Scientist: The target is a Mycobacteriales (S)-ureidoglycine aminohydrolase cupin domain-containing protein.

Target sequence: MTHIPAPAEMEPTPIVGATILSGEPKAAGSILYSTPDGRGTVGLFSCTPGKFRFTLEAEEFTHLLAGHIVIETDAGETIDATAGDTYILPAGQSMLIDIRETITDVYLSWSDA

Starting binder: QNKKELKEEFKELAEQLIEFFKEFRAALKKMEKSEGDDEEFKENRKKAKEALKAMLKLFKEMVKKYKELVKEKKKKKKQ

Predicted starting complex, target first:
Amino acid sequence: MTHIPAPAEMEPTPIVGATILSGEPKAAGSILYSTPDGRGTVGLFSCTPGKFRFTLEAEEFTHLLAGHIVIETDAGETIDATAGDTYILPAGQSMLIDIRETITDVYLSWSDA
Amino acid sequence: QNKKELKEEFKELAEQLIEFFKEFRAALKKMEKSEGDDEEFKENRKKAKEALKAMLKLFKEMVKKYKELVKEKKKKKKQ
């Protein structure tokens, strides 16, 4: 059984670089580790419902612990995920993020530099 | 405070996670290249599944450790 972290125990964080399309998504997160060369980051993330457009600078491997999220990439890929799902998000593509139920996830952000 | 020790514990888990992630990506690429070779495809599918299992285990360990950290912060704040 996957443990679900308590979202209120993470630090509020702005959704920097996002274009909000609907709702008032409120994000929180915690960085657990970043490699010294800056290529890798492991962290926790939570976000309340809302719809926004965002582009990742690095590839992200994400394991969803709670909630419901739908992601459409500009390349035409669609991810529709709930608790227990795992997905990889590409770097450099604009994505439409639709958070339908407050999510909590654990992720690895990685750059092949 | 044990900030340095906690950073080292997350470091060890994260470095293992990164290595399994690289194995996972490598196995997936080999599965794509092994079209028409059922045994090579099956072997790399097995490798990808094992790497994914290891990554999820490490994720769970990191989440558990984070929850313990948060509990200790709350305990110290009340003292």
């Amino acid at each position: 059984m996957t443990h679900i972290p308590a979202p209120a125990e993470m630090e509020p964080t702005p959704i920097v670089g996002a274009t909000i399309l609907s709702g008032e998504p409120k994000a929180a997160g915690s960085i657990l580790y970043s490699t010294p060369d800056g290529r890798g980051t492991v962290g926790l993330f939570s976000c309340t419902p809302g719809k926004f457009r965002f582009t990742l600078e690095a590839e992200e491997f994400t394991h969803l612990l709670a909630g419901h999220i739908v992601i459409e990439t500009d390349a035409g890929e669609t991810i529709d995920a709930t608790a227990g799902d795992t997905y990889i998000l590409p770097a450099g593509q604009s994505m439409l993020i639709d958070i339908r139920e407050t999510i909590t996830d654990v992720y690895l952000s990685w750059s092949d530099a | 405070q044990n900030k340095k020790e906690l950073k080292e514990e997350f470091k060890e888990l994260a470095e293992q996670l990164i290595e399994f992630f690289k194995e996972f990506r490598a196995a997936l690429k080999k599965m794509e290249k092994s079209e028409g070779d059922d045994e090579e495809f099956k072997e790399n599918r097995k490798k990808a599944k094992e790497a994914l299992k290891a990554m999820l285990k490490l994720f769970k360990e990191m989440v558990k450790k984070y929850k313990e950290l948060v509990k200790e912060k709350k305990k110290k704040k009340k003292q």

Colleague: All structures and binding effects here are computed rather than measured, and may be mistaken.

Scientist: Binder Glu15 hydrogen-bonds to target Tyr33, and binder Phe21 rests against target Phe61, Leu108 and Trp110. Do Glu15 to Val and Phe21 to Gln leave affinity intact?

Colleague: No, predicted affinity drops sharply, and no reliable binding arrangement emerges. Losing either the hydrogen bond or the aromatic packing could be responsible.

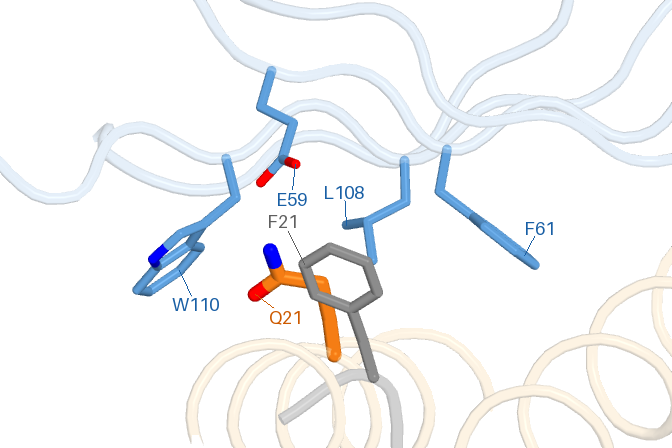
Phe21 to Gln near target Phe61, Leu108 and Trp110, with the old side chain gray, the new orange and target residues blue. Only one of the repeated predictions is pictured each time, with dashes for its possible hydrogen bonds; a bond that most other predictions lack is treated as absent in the text.

Scientist: Ala14 touches target Tyr33, and Leu17 meets target Val42 and Leu108. Will Ala14 to Trp with Leu17 to Ser let the binder engage more strongly?

Colleague: No, far less strongly in the prediction, with no convincing fit. Tryptophan may crowd a tight space, or serine may leave hydrophobic surface uncovered.

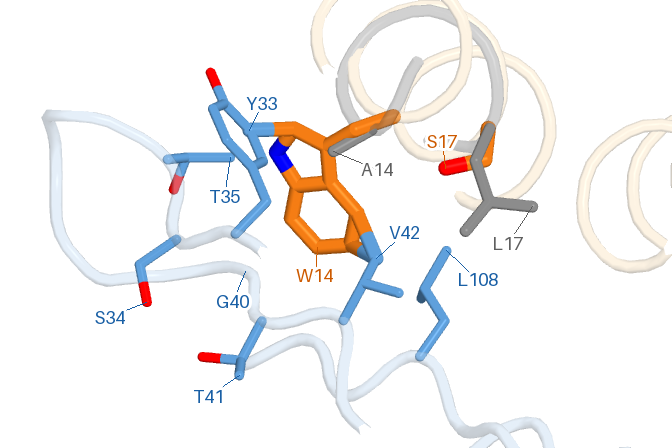
Ala14 to Trp and Leu17 to Ser near target Tyr33, Val42 and Leu108.

Scientist: Lys7 grazes target Tyr33, while Leu69 has no consistent partner. Would Lys7 to Phe with Leu69 to Met make a stronger or weaker candidate?

Colleague: Stronger, the predictions suggest, so this design becomes the current lead. Phe7 packs against Tyr33, Met69 has no lasting contact, and binder Lys67 leaves target Pro5. Aromatic packing plausibly helps, though neither mutation is isolated.

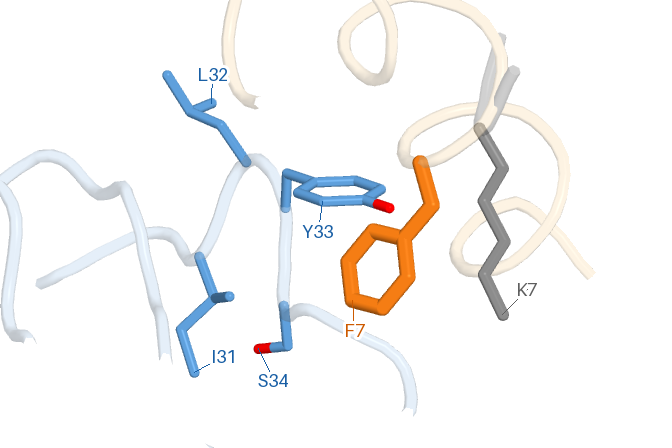
Lys7 to Phe near target Leu32 and Tyr33.

Scientist: Met55 lies against target Phe61. Would Met55 to Arg hurt the current lead's grip?

Colleague: Yes, predicted binding weakens greatly, leaving the binder's placement uncertain. This hydrophobic spot probably accommodates a charge poorly.

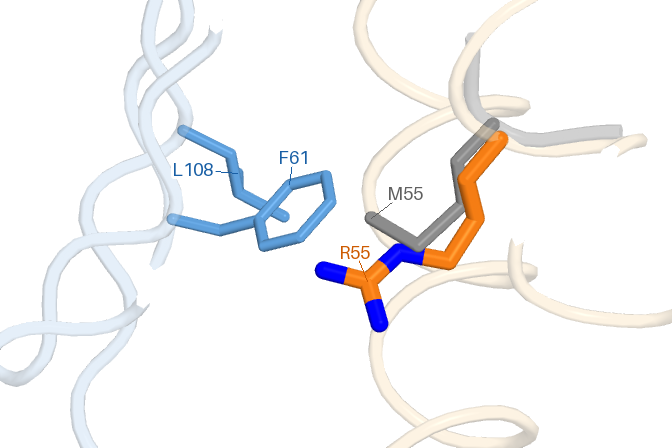
Met55 to Arg, overlaid on the earlier pose, near target Phe61 and Leu108.

Scientist: Phe7 contacts target Tyr33, and Arg25 forms salt bridges with target Glu59 and Asp112. What would you expect from Phe7 to Arg with Arg25 to Met?

Colleague: Expect much weaker binding, with no dependable pose. The design gives up both an aromatic contact and a charge pairing, and either might matter.

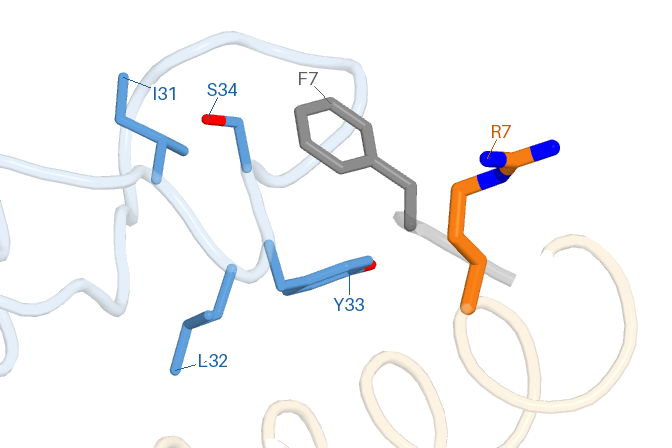
Phe7 to Arg near target Leu32 and Tyr33.

Scientist: Phe59 nestles among target Phe61, His63, Val106 and Tyr107. Does Phe59 to Gly leave affinity intact?

Colleague: No, computed affinity falls steeply, and the binder finds no clear seat. Removing the ring likely leaves a cavity, and glycine can also loosen a helix.

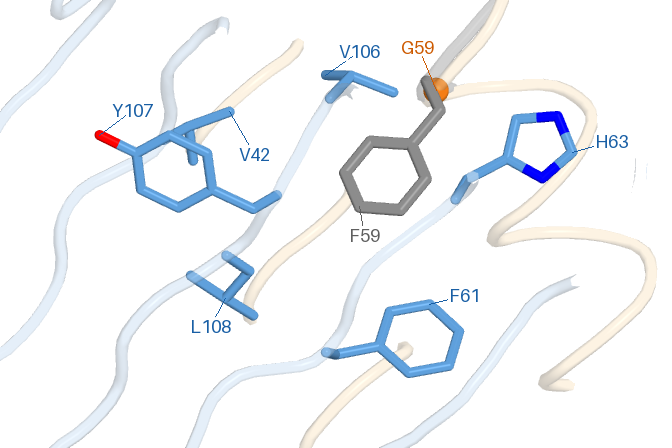
Phe59 to Gly, overlaid on the earlier pose, near target Phe61, His63, Val106 and Tyr107.

Scientist: Ile18 touches target Leu108 and Trp110, and Tyr66 covers target Leu32 and Leu44. Will Ile18 to Tyr with Tyr66 to Ile strengthen engagement?

Colleague: No, modelled engagement is far weaker, without a credible pose. Position 18 may need isoleucine's shape, or position 66 may need tyrosine's reach.

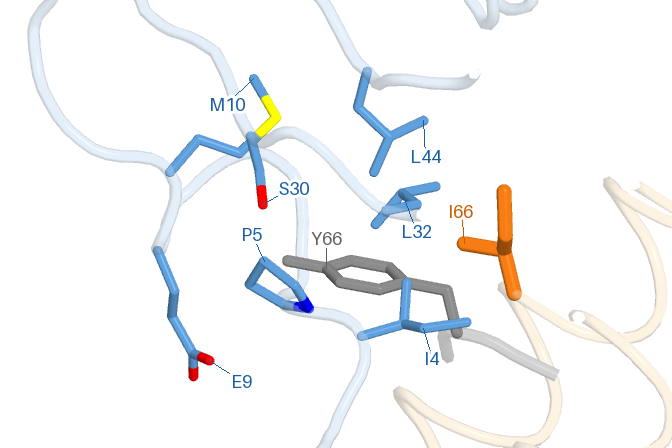
Tyr66 to Ile near target Met10, Leu32 and Leu44.

Scientist: Would Phe59 to Gln, replacing the ring among target Phe61, His63, Val106 and Tyr107, make a stronger or weaker candidate?

Colleague: Much weaker, it seems, with no trustworthy complex predicted. Glutamine suits a helix yet also falls short, which points to the missing hydrophobic ring.

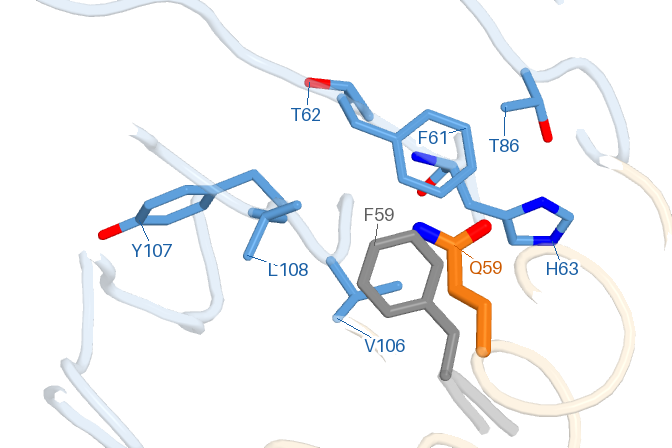
Phe59 to Gln near target Phe61, His63, Val106 and Tyr107.

Scientist: Phe10 leans on target Leu32, and Phe59 occupies that site beside target Phe61 and His63. Would Phe10 to Met with Phe59 to Asn hurt the grip?

Colleague: Yes, severely in the prediction, and the pose is unresolved. The other Phe59 replacements suggest asparagine could explain this alone, so we learn little about Met10.

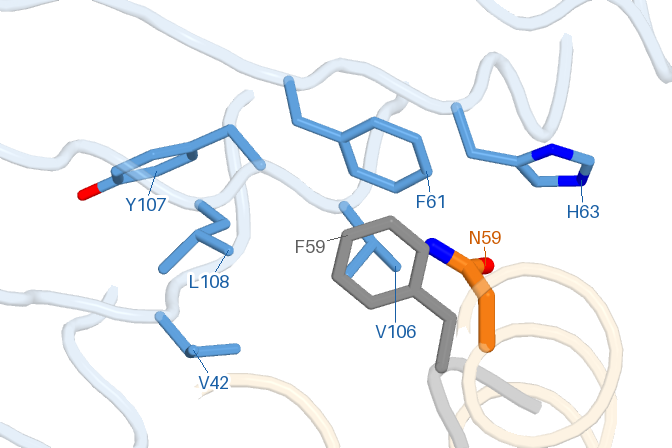
Phe59 to Asn near target Phe61, His63, Val106 and Tyr107.

Scientist: Lys4 makes no consistent contact with the target. What would you expect from Lys4 to Gln?

Colleague: Expect stronger binding, probably, and this design takes over as the current lead. Gln4 only brushes target Ile4, while binder Leu17 loses touch with target Leu108. These contacts don't explain the gain.

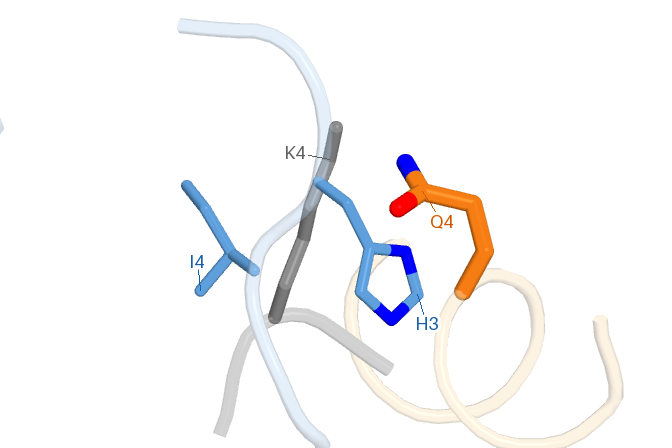
Lys4 to Gln, with the old binder overlaid on the new pose, near target His3 and Ile4.

Scientist: Phe21 meets target Phe61, Leu108 and Trp110, while Met62 touches target Leu32 and Val42. Do Phe21 to Gln and Met62 to Leu leave affinity intact?

Colleague: No, predicted affinity plunges, with no reliable pose. Leucine stays hydrophobic, so I suspect the polar glutamine more, but the pair can't settle that.

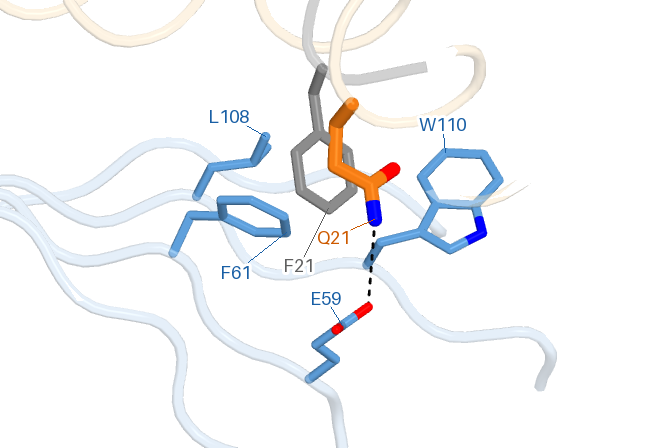
Phe21 to Gln near target Phe61, Leu108 and Trp110.

Scientist: Lys11 lies along target Tyr33. Will Lys11 to Gln let the binder engage more strongly?

Colleague: No, about as strongly in the prediction, so the current lead stays. Gln11 still touches Tyr33, suggesting that this contact doesn't need a positive charge.

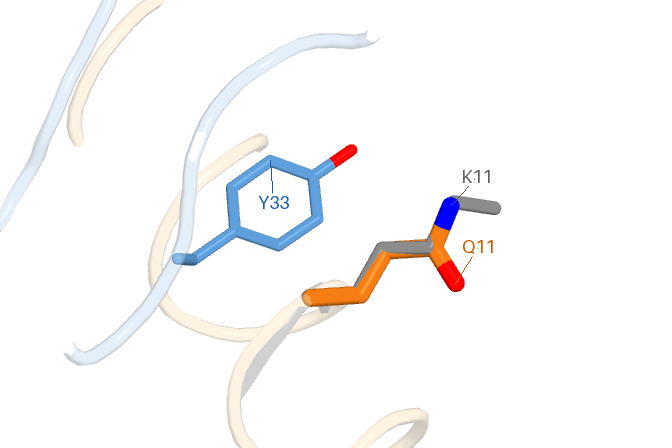
Lys11 to Gln beside target Tyr33.

Scientist: Ile18 contacts target Leu108 and Trp110, and Lys73 rests on target Glu9. Would Ile18 to Met with Lys73 to Val make a stronger or weaker candidate?

Colleague: Far weaker, by prediction. Met18 keeps both partners and adds target Tyr33 and Thr35, while Val73 meets target Pro7 instead of Glu9. Binder Phe10 and Lys11 gain target Ile4, and Leu17 regains target Leu108. However, binder Lys3 and Leu6 leave target Ala6, and Phe7 leaves Tyr33. Those losses might outweigh the gains, but the contacts don't clearly explain so large a drop.

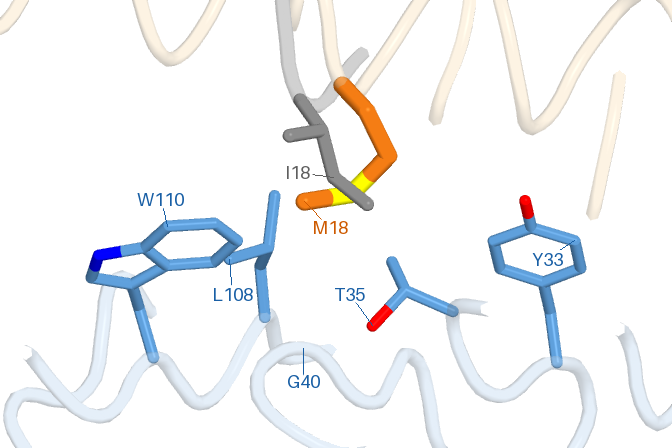
Ile18 to Met near target Tyr33, Thr35, Leu108 and Trp110.

Scientist: Phe21 sits against target Phe61, Leu108 and Trp110, and Arg25 pairs with target Glu59 and Asp112. Would Phe21 to Gln with Arg25 to Ser hurt the grip?

Colleague: Yes, computed binding weakens drastically, and no convincing complex forms. Serine can't replace the salt bridges, but the lost ring might be enough by itself.

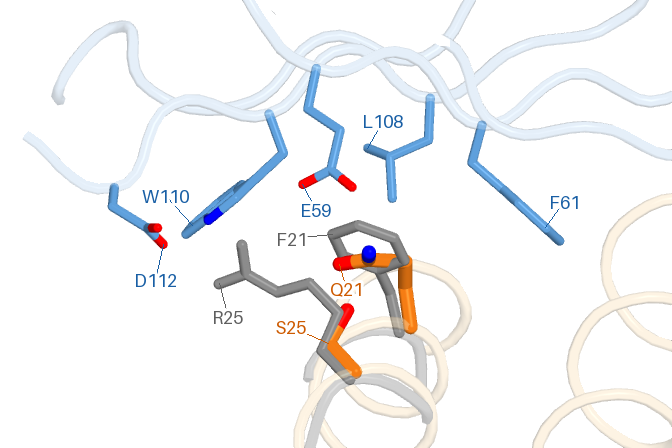
Phe21 to Gln and Arg25 to Ser, overlaid on the earlier pose, near target Glu59, Phe61, Trp110 and Asp112.

Scientist: What would you expect from Phe21 to Gln alone, at its site on target Phe61, Leu108 and Trp110?

Colleague: Expect much weaker binding, again without a dependable pose. A polar amide seems a poor substitute on this hydrophobic patch. That could account for every earlier design containing Gln21, leaving its companion mutations unjudged.

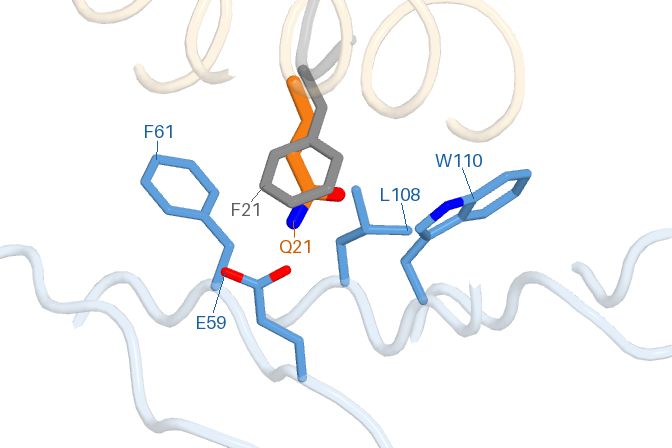
Phe21 to Gln, overlaid on the earlier pose, near target Phe61, Leu108 and Trp110.

Scientist: Ile18 and Phe21 share target Leu108 and Trp110, and Phe21 also reaches target Phe61. Do Ile18 to Val and Phe21 to Gln leave affinity intact?

Colleague: No, predicted affinity drops heavily, with no clear placement. Valine doesn't compensate for Gln21, and its own effect is hidden.

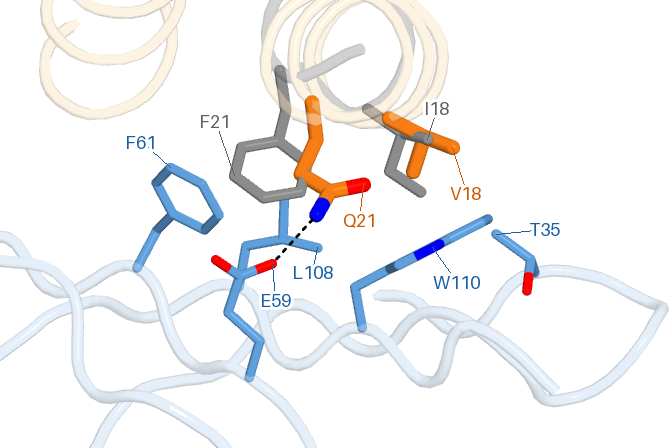
Ile18 to Val and Phe21 to Gln near target Phe61, Leu108 and Trp110.

Scientist: Which design comes out best overall?

Colleague: The one carrying Lys4 to Gln, Lys7 to Phe and Leu69 to Met. It has a confidently modelled interface and is predicted to bind far better than the start.

Final binder: QNKQELFEEFKELAEQLIEFFKEFRAALKKMEKSEGDDEEFKENRKKAKEALKAMLKLFKEMVKKYKEMVKEKKKKKKQ

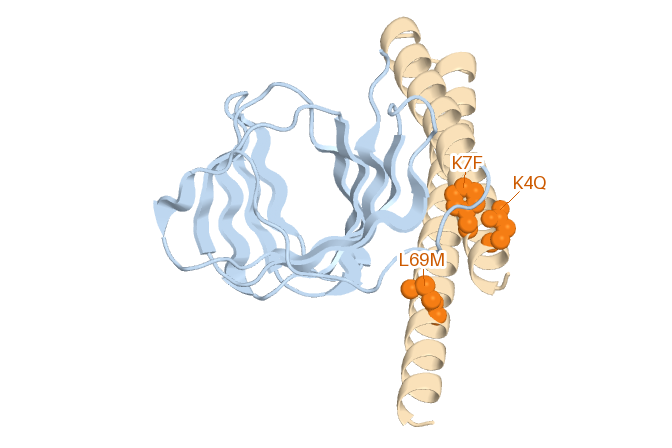
The final complex, with the target pale blue, the binder pale orange and the mutated side chains as orange spheres.

Scientist: So what does this target want from a binder?

Colleague: The predictions favor two helices laying hydrophobic side chains across the target's strands, especially Phe61, Val106, Leu108 and Trp110. The clearest support is for aromatic rings at binder positions 21 and 59 and an uncharged, hydrophobic residue like methionine at 55. They disfavor polar replacements at these three positions, and glycine at 59.

Paired mutations give more tentative support for binder Phe7 against target Tyr33, small Ala14, hydrophobic Leu17 and Ile18, Tyr66 over target Leu32 and Leu44, and positive Arg25 facing target Glu59 and Asp112. At the edge, binder position 11 accepts lysine or glutamine, while position 4 does better with glutamine for unclear reasons.